Q: What surface does this minibinder cover on its target, the HTH-type transcriptional regulator SarZ from Bacteroidales?

Target: MDEKCKKLGNPNDDIGYLIWRVTKYWQRGKHKLLDEFGLTTAQLELLGAICHMSSHNIEATQIALSQETEIDPMTTSTVLRNLQKKGLISRRESTTDTRARIVELTDDGSELFAKAITKVKEGQDLLFENIDKEQLKQQLQLLLQEMDRLTKINNNN

Starting binder: MDFSNMSDEDFAEAKRLLEIIVEGPPDDPEVKRARRELRRILRNAGISTSQFIRYMAYKMYQMLF

The predicted pose of the binder on its target:
């Protein structure tokens, strides 16, 4: 028991802890940058997903948006209602399924999204000013590839 | 989004005009002029201003997310 506790050491040496801390700071930093636009991180992510699907001629239903963002359906529904109330999105009837509503950015939504993303990029450019961004990107990409490989092995059993 | 009817110079100018629109207050005469000029460039290429804004914002979003 005591020997296990003594082996925990400096948490900054644990890759799992570092990933968790970096993710937490990353999300907190984006939240702070988005406050001036009245947007949460979840709102920005859903605006981005709507843009993605529109750019690829994919119908942006609430279910598709929840899947794309990995935000749970209840939260997705709440966030979309708030975005619509703000005039940043609108909905229309699907031509292929009359029970489905397709979410689209309004012109105001597109412009606010552009302003917010520009601010986020400025913050990230400052963050990475003293970091080898290309080396970090390469290692993160390798990690994602390995995580995907292990997931596929588990699914094919 | 098909930009094949747009020269590299027109694309760079469209991007610069969008930066003015995004960074400036909506009532600023410079922003208003930038919107008019952007619309003209994009119309000549068969692209709506809304489509261009969404595309450019999404491309930036992909780099961040």
């Amino acid at each position: 028991m005591d020997e296990k506790c003594k082996k925990l050491g400096n948490p900054n040496d644990d890759i799992g802890y570092l990933i968790w801390r970096v993710t937490k700071y990353w999300q907190r930093g984006k939240h702070k940058l988005l406050d001036e636009f009245g947007l949460t991180t979840a709102q920005l992510e859903l605006l981005g997903a709507i843009c993605h699907m529109s750019s690829h001629n994919i119908e942006a239903t609430q279910i598709a948006l929840s899947q794309e963002t990995e935000i749970d359906p209840m939260t997705t529904s709440t966030v979309l209602r708030n975005l619509q109330k703000k005039g940043l999105i609108s909905r229309r009837e699907s031509t292929t399924d009359t029970r489905a509503r397709i979410v689209e950015l309004t012109d105001d939504g597109s412009e606010l999204f552009a302003k917010a993303i520009t601010k986020v990029k400025e913050g990230q450019d400052l963050l990475f000013e003293n970091i080898d961004k290309e080396q970090l990107k390469q290692q993160l990409q390798l990690l994602l590839q390995e995580m995907d490989r292990l997931t596929k092995i588990n699914n094919n059993n | 989004m098909d930009f094949s009817n747009m020269s590299d110079e027109d694309f760079a100018e469209a991007k610069r005009l969008l930066e003015i629109i995004v960074e400036g207050p909506p009532d600023d005469p410079e922003v208003k002029r930038a919107r008019r000029e952007l619309r003209r460039i994009l119309r000549n290429a068969g692209i709506s201003t809304s489509q261009f804004i969404r595309y450019m914002a999404y491309k930036m979003y992909q780099m961040l997310f």

A: A mostly helical one, with a hydrophobic patch at Phe113, Ala114 and Ile117 and the charged Glu111 and Lys115 nearby. All structures and outcomes here are computed, with nothing measured in a laboratory.

Q: Each step mutates the best binder so far, the parent. What about methionine in place of Lys15, glycine in place of Ser50 and arginine in place of Ile53? Lys15 has no steady contact, Ser50 hydrogen-bonds to target Asp107, and Ile53 rests on target Ser110.

A: Together they are expected to hurt badly, leaving no reliable binding pose. Glycine may loosen the third helix, or arginine may crowd the interface.

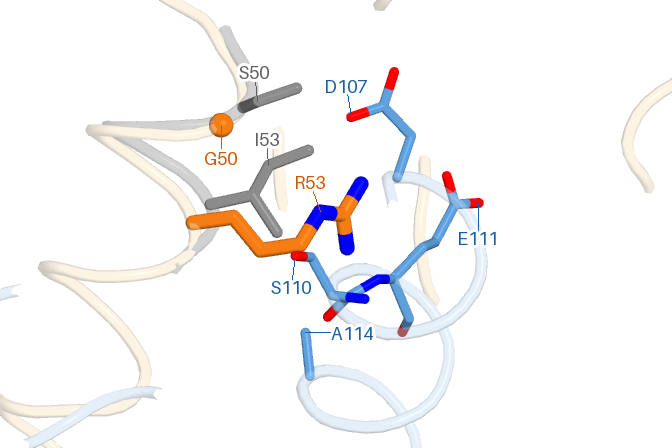
Binder Arg53 and Gly50, laid onto the parent's pose, near target Asp107, Ser110, Glu111 and Ala114, with old side chains gray, new ones orange and the target's blue. Here and below, any dashes link polar atoms that lie close in one sampled model; the text counts only contacts that most of the models share.

Q: And tryptophan in place of Tyr61, with valine in place of Leu64? Tyr61 touches target Gly48, Phe113 and Ile117; Leu64 touches target Ile117, Val120, Lys121 and Gln124.

A: This is predicted to be neutral, so the parent stays. Tryptophan adds target Glu45 and valine loses Gln124, but both remain hydrophobic, which probably preserves the packing.

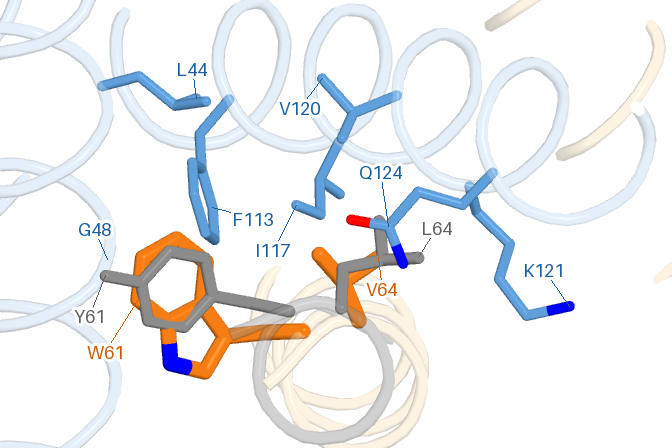
Binder Trp61 and Val64 near target Phe113, Ile117 and Val120.

Q: What about aspartate in place of Pro26, a loop residue with no lasting target contact?

A: It is expected to enhance affinity and is carried forward. Asp26 forms a salt bridge with target Lys115, which apparently outweighs repulsion from target Glu111.

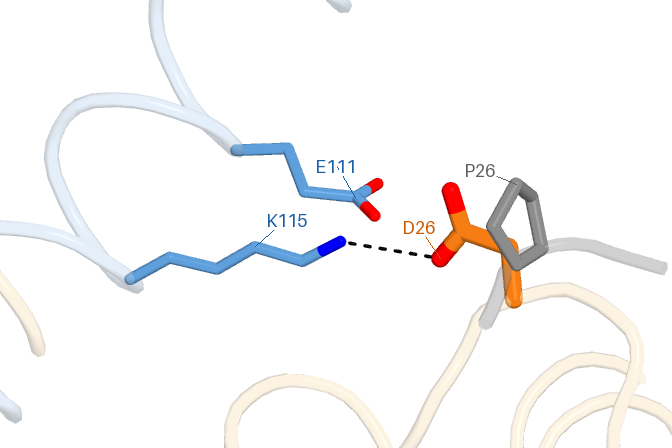
Binder Asp26 near target Glu111 and Lys115.

Q: Aspartate in place of Val22, and leucine in place of Arg54? Val22 lies against target Ala114, Lys115 and Thr118. Arg54 contacts target Cys51, Leu105 and Ser110, hydrogen-bonding to the serine.

A: The pair is predicted to be strongly deleterious, with no dependable pose. Burying a charge at position 22 could be costly, though leucine also forfeits a hydrogen bond.

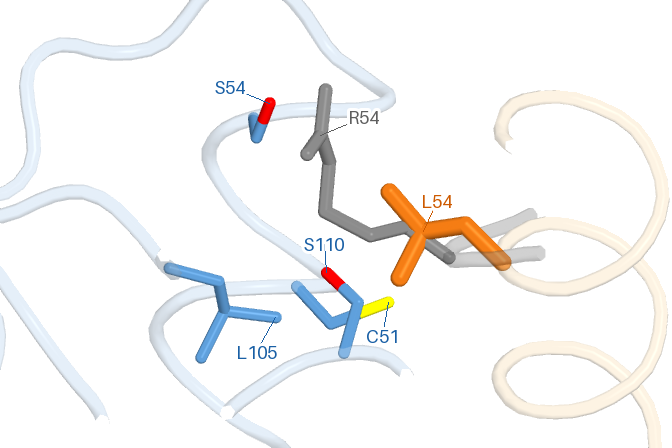
Binder Leu54 near target Cys51, Leu105 and Ser110.

Q: What about tryptophan in place of Tyr61 alone, at target Gly48, Phe113 and Ile117?

A: It is expected to leave affinity about unchanged and is not kept. The larger ring also reaches target Leu44 and Glu45, but either aromatic seems adequate.

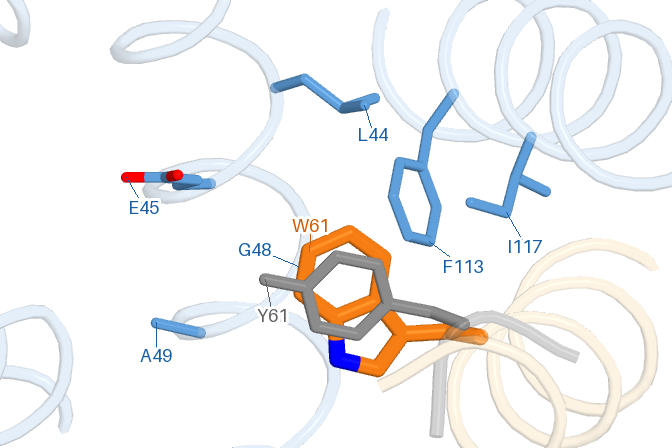
Binder Trp61 near target Leu44, Glu45, Phe113 and Ile117.

Q: Arginine in place of Val22, by target Ala114, and tyrosine in place of Ser50, the partner of target Asp107?

A: These are expected to reduce affinity sharply, and no credible pose emerges. Both add bulk where space may be tight; either could be responsible.

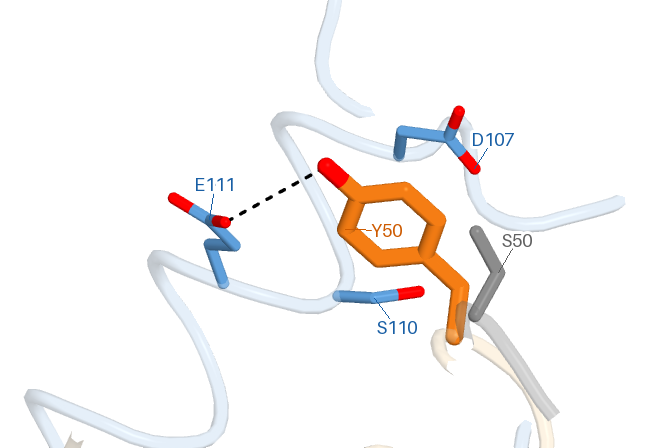
Binder Tyr50 near target Asp107, Ser110 and Glu111.

Q: And phenylalanine in place of Arg35, which forms a salt bridge with target Glu111 and lies near target Lys115?

A: This mutation alone is expected to hurt severely, leaving the pose uncertain. Phenylalanine cannot pair with glutamate, which suggests that the salt bridge anchors the binder.

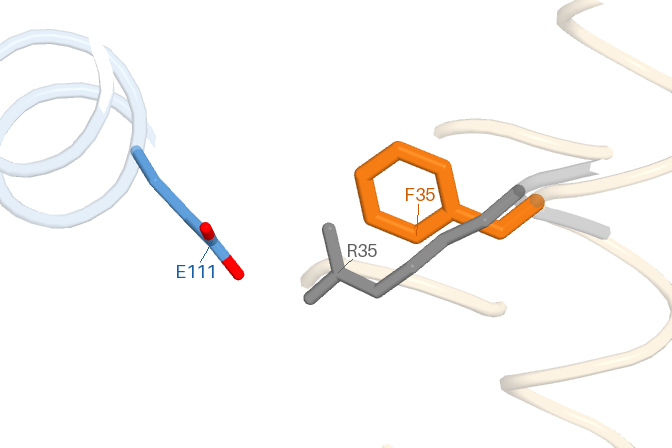
Binder Phe35 near target Glu111.

Q: How about arginine in place of Tyr61, against target Gly48, Phe113 and Ile117?

A: It is predicted to be deleterious. Arginine touches the same residues, while binder Tyr58 loses target Cys51. A charged, flexible chain probably suits this hydrophobic patch less than a ring does.

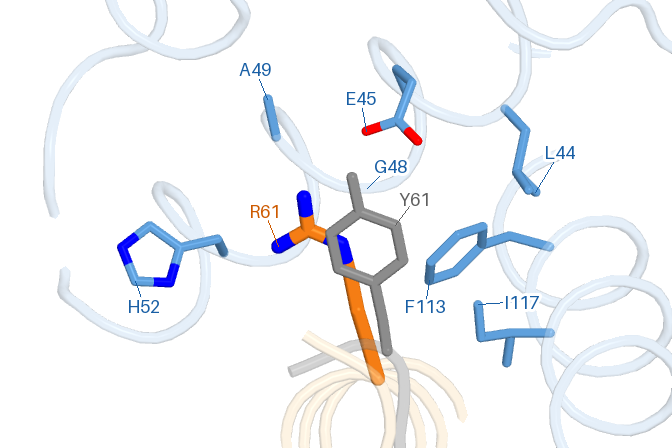
Binder Arg61 near target Gly48, Phe113 and Ile117.

Q: Leucine in place of Ile21, glutamine in place of Arg35 and tyrosine in place of Met60? Ile21 grazes target Glu111 and Lys115, Arg35 pairs with Glu111, and Met60 contacts target Ile117, Thr118 and Lys121.

A: A large drop in affinity is expected, with no trustworthy pose. Losing the salt bridge again is a plausible cause, though the other mutations may contribute.

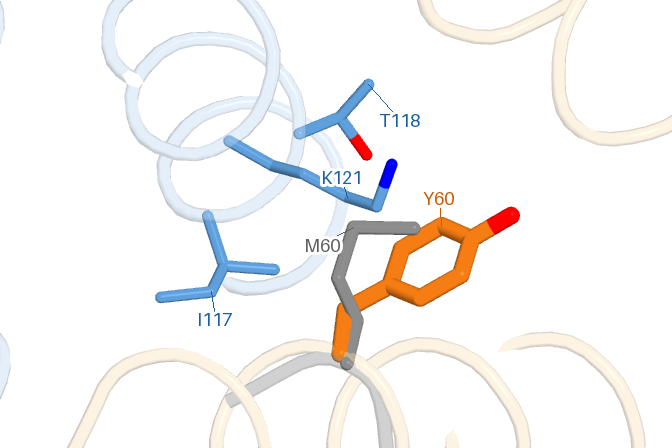
Binder Tyr60 near target Ile117, Thr118 and Lys121.

Q: What about methionine in place of Arg54 and serine in place of Tyr58? Arg54 hydrogen-bonds to target Ser110; Tyr58 touches target Cys51 and His52.

A: The change is predicted to be neutral, and the parent remains. Methionine lacks that hydrogen bond but contacts target Cys51, Ser54 and Leu105, while serine keeps only Cys51. Neither original side chain appears essential.

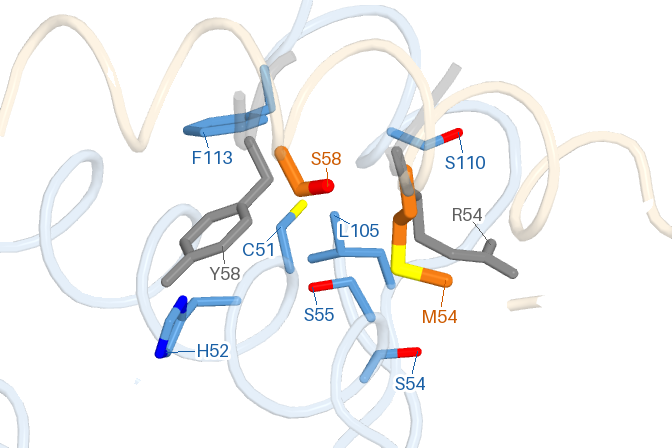
Binder Met54 and Ser58 near target Cys51, His52 and Leu105.

Q: Tryptophan in place of Tyr61, on the hydrophobic patch, with histidine in place of Phe65, which now only brushes target Lys30 and Ile117?

A: This is expected to help, and both mutations enter the parent. Trp61 again reaches target Leu44 and Glu45, and His65 hydrogen-bonds to Glu45. Since tryptophan alone is predicted to be neutral, histidine likely supplies the gain, at least alongside it.

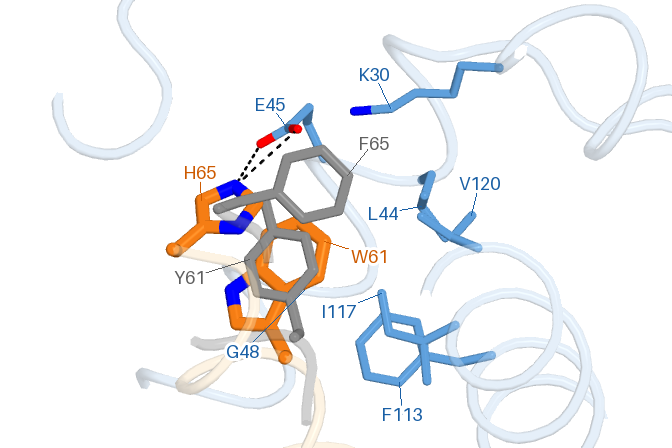
Binder Trp61 and His65 near target Leu44, Glu45 and Ile117.

Q: Aspartate in place of Glu23, arginine in place of Met60 and methionine in place of Leu64? Glu23 sits near target Glu122. Met60 touches target Ile117, Thr118 and Lys121; Leu64 touches target Ile117, Val120 and Lys121.

A: The set is expected to reduce affinity. Asp23 still faces a like charge, and Met64 trades Ile117 for target Gln124. Arg60 hydrogen-bonds to Thr118 but brings positive charge beside Lys121, possibly offsetting that bond.

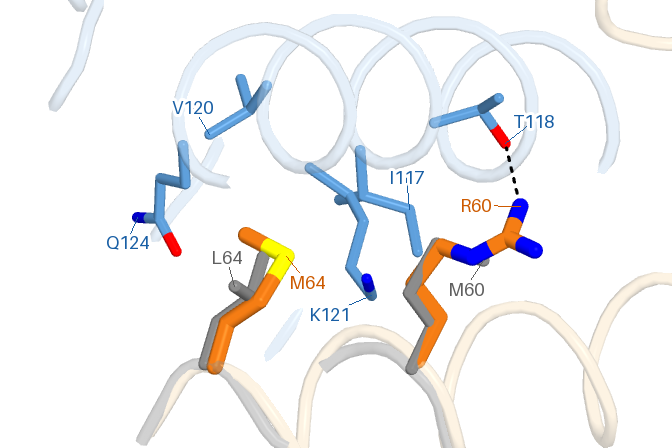
Binder Arg60 and Met64 near target Ile117, Thr118 and Lys121.

Q: And alanine in place of Ser50, which hydrogen-bonds to target Asp107, plus valine in place of Leu64, at target Ile117, Val120 and Lys121?

A: The combination is predicted to be beneficial and becomes the parent. Alanine only skims Asp107, while valine keeps those contacts and adds target Gln124. Alanine may stabilize the helix, but the contacts do not clearly explain the gain.

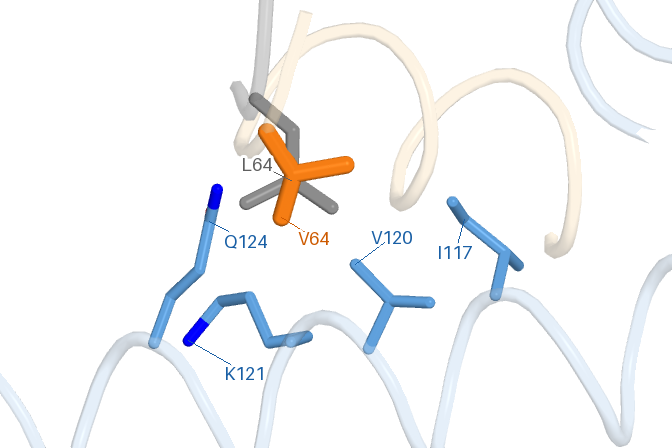
Binder Val64 near target Ile117, Val120, Lys121 and Gln124.

Q: Leucine in place of Ile21, alanine in place of Val22 and phenylalanine in place of Met63? Ile21 lightly touches target Glu111 and Lys115, Val22 covers target Ala114, Lys115 and Thr118, and Met63 meets target Lys121.

A: They are expected to hurt greatly. Leu21 settles against Glu111, but Ala22 loses Ala114, Phe63 just grazes target Gln124, and binder His65 loses its hydrogen bond. These losses may add up.

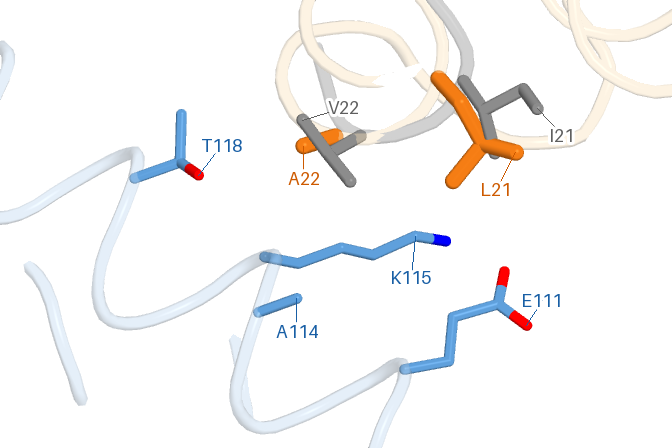
Binder Ala22 and Leu21 near target Glu111, Ala114 and Thr118.

Q: What about leucine in place of Ala57, which sits on target Phe113 and Ala114?

A: It is predicted to be highly deleterious, with no convincing pose. The helix probably lies too close to the target here to admit a larger side chain.

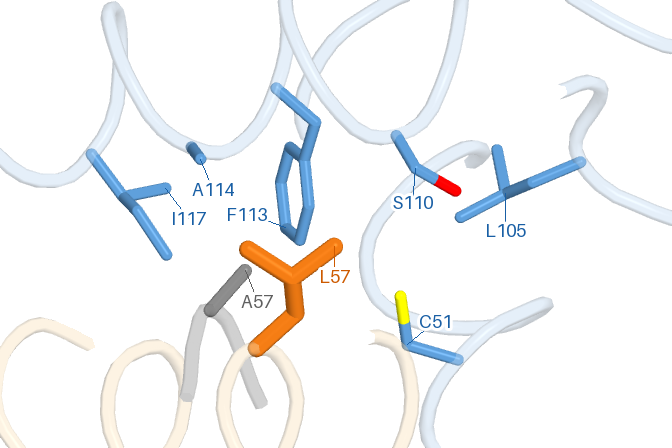
Binder Leu57 near target Phe113, Ala114 and Ile117.

Q: Asparagine in place of Ala50, glutamine in place of Arg54 and valine in place of Met60? Ala50 skims target Asp107, Arg54 touches target Leu105 and hydrogen-bonds to target Ser110, and Met60 contacts target Ile117 and Lys121.

A: This step is expected to enhance affinity, and all three are kept. Asn50 hydrogen-bonds to Ser110 and the Leu105 backbone. Gln54 hydrogen-bonds to the target's Ser54 and adds target Cys51, while Val60 retains methionine's contacts. The new polar network may explain the gain, though no mutation is isolated.

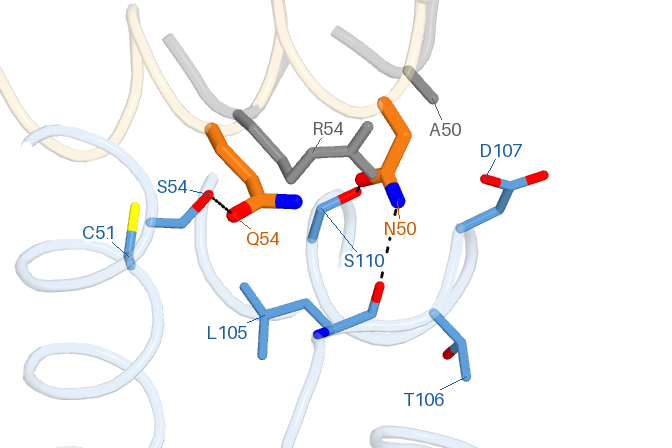
Binder Asn50 and Gln54 near target Ser54, Leu105 and Ser110.

Q: Which design is best overall?

A: That one, which is predicted to bind far better than the start. It carries Asp26, Asn50, Gln54, Val60, Trp61, Val64 and His65.

Final binder: MDFSNMSDEDFAEAKRLLEIIVEGPDDDPEVKRARRELRRILRNAGISTNQFIQYMAYKVWQMVH

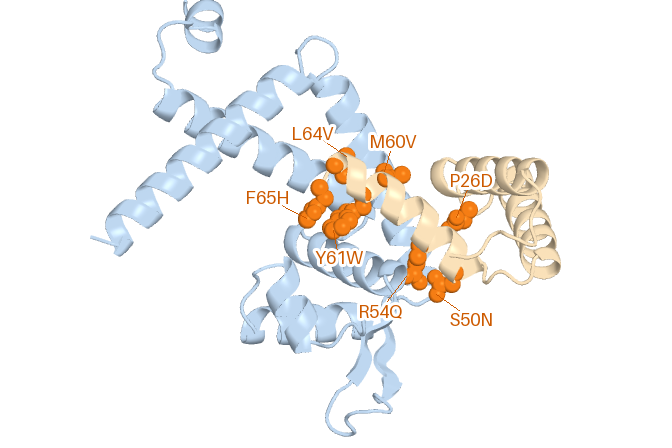
The final complex, with the target pale blue, the binder pale orange and side chains that differ from the start as orange spheres.

Q: What does this target want from a binder?

A: The predictions favor a tiny side chain at binder position 57, an aromatic at 61 and aliphatic ones at 22, 60 and 64, covering the target around Phe113, Ala114 and Ile117. Around these, they favor binder Arg35 and Asp26 opposite target Glu111 and Lys115, and binder His65 at target Glu45. Amides at binder positions 50 and 54 appear to suit the area by target Ser110. They argue against bulk at 57, arginine at 61 and removing Arg35. Replacing Val22 also looks risky, although that evidence comes only from combined mutations.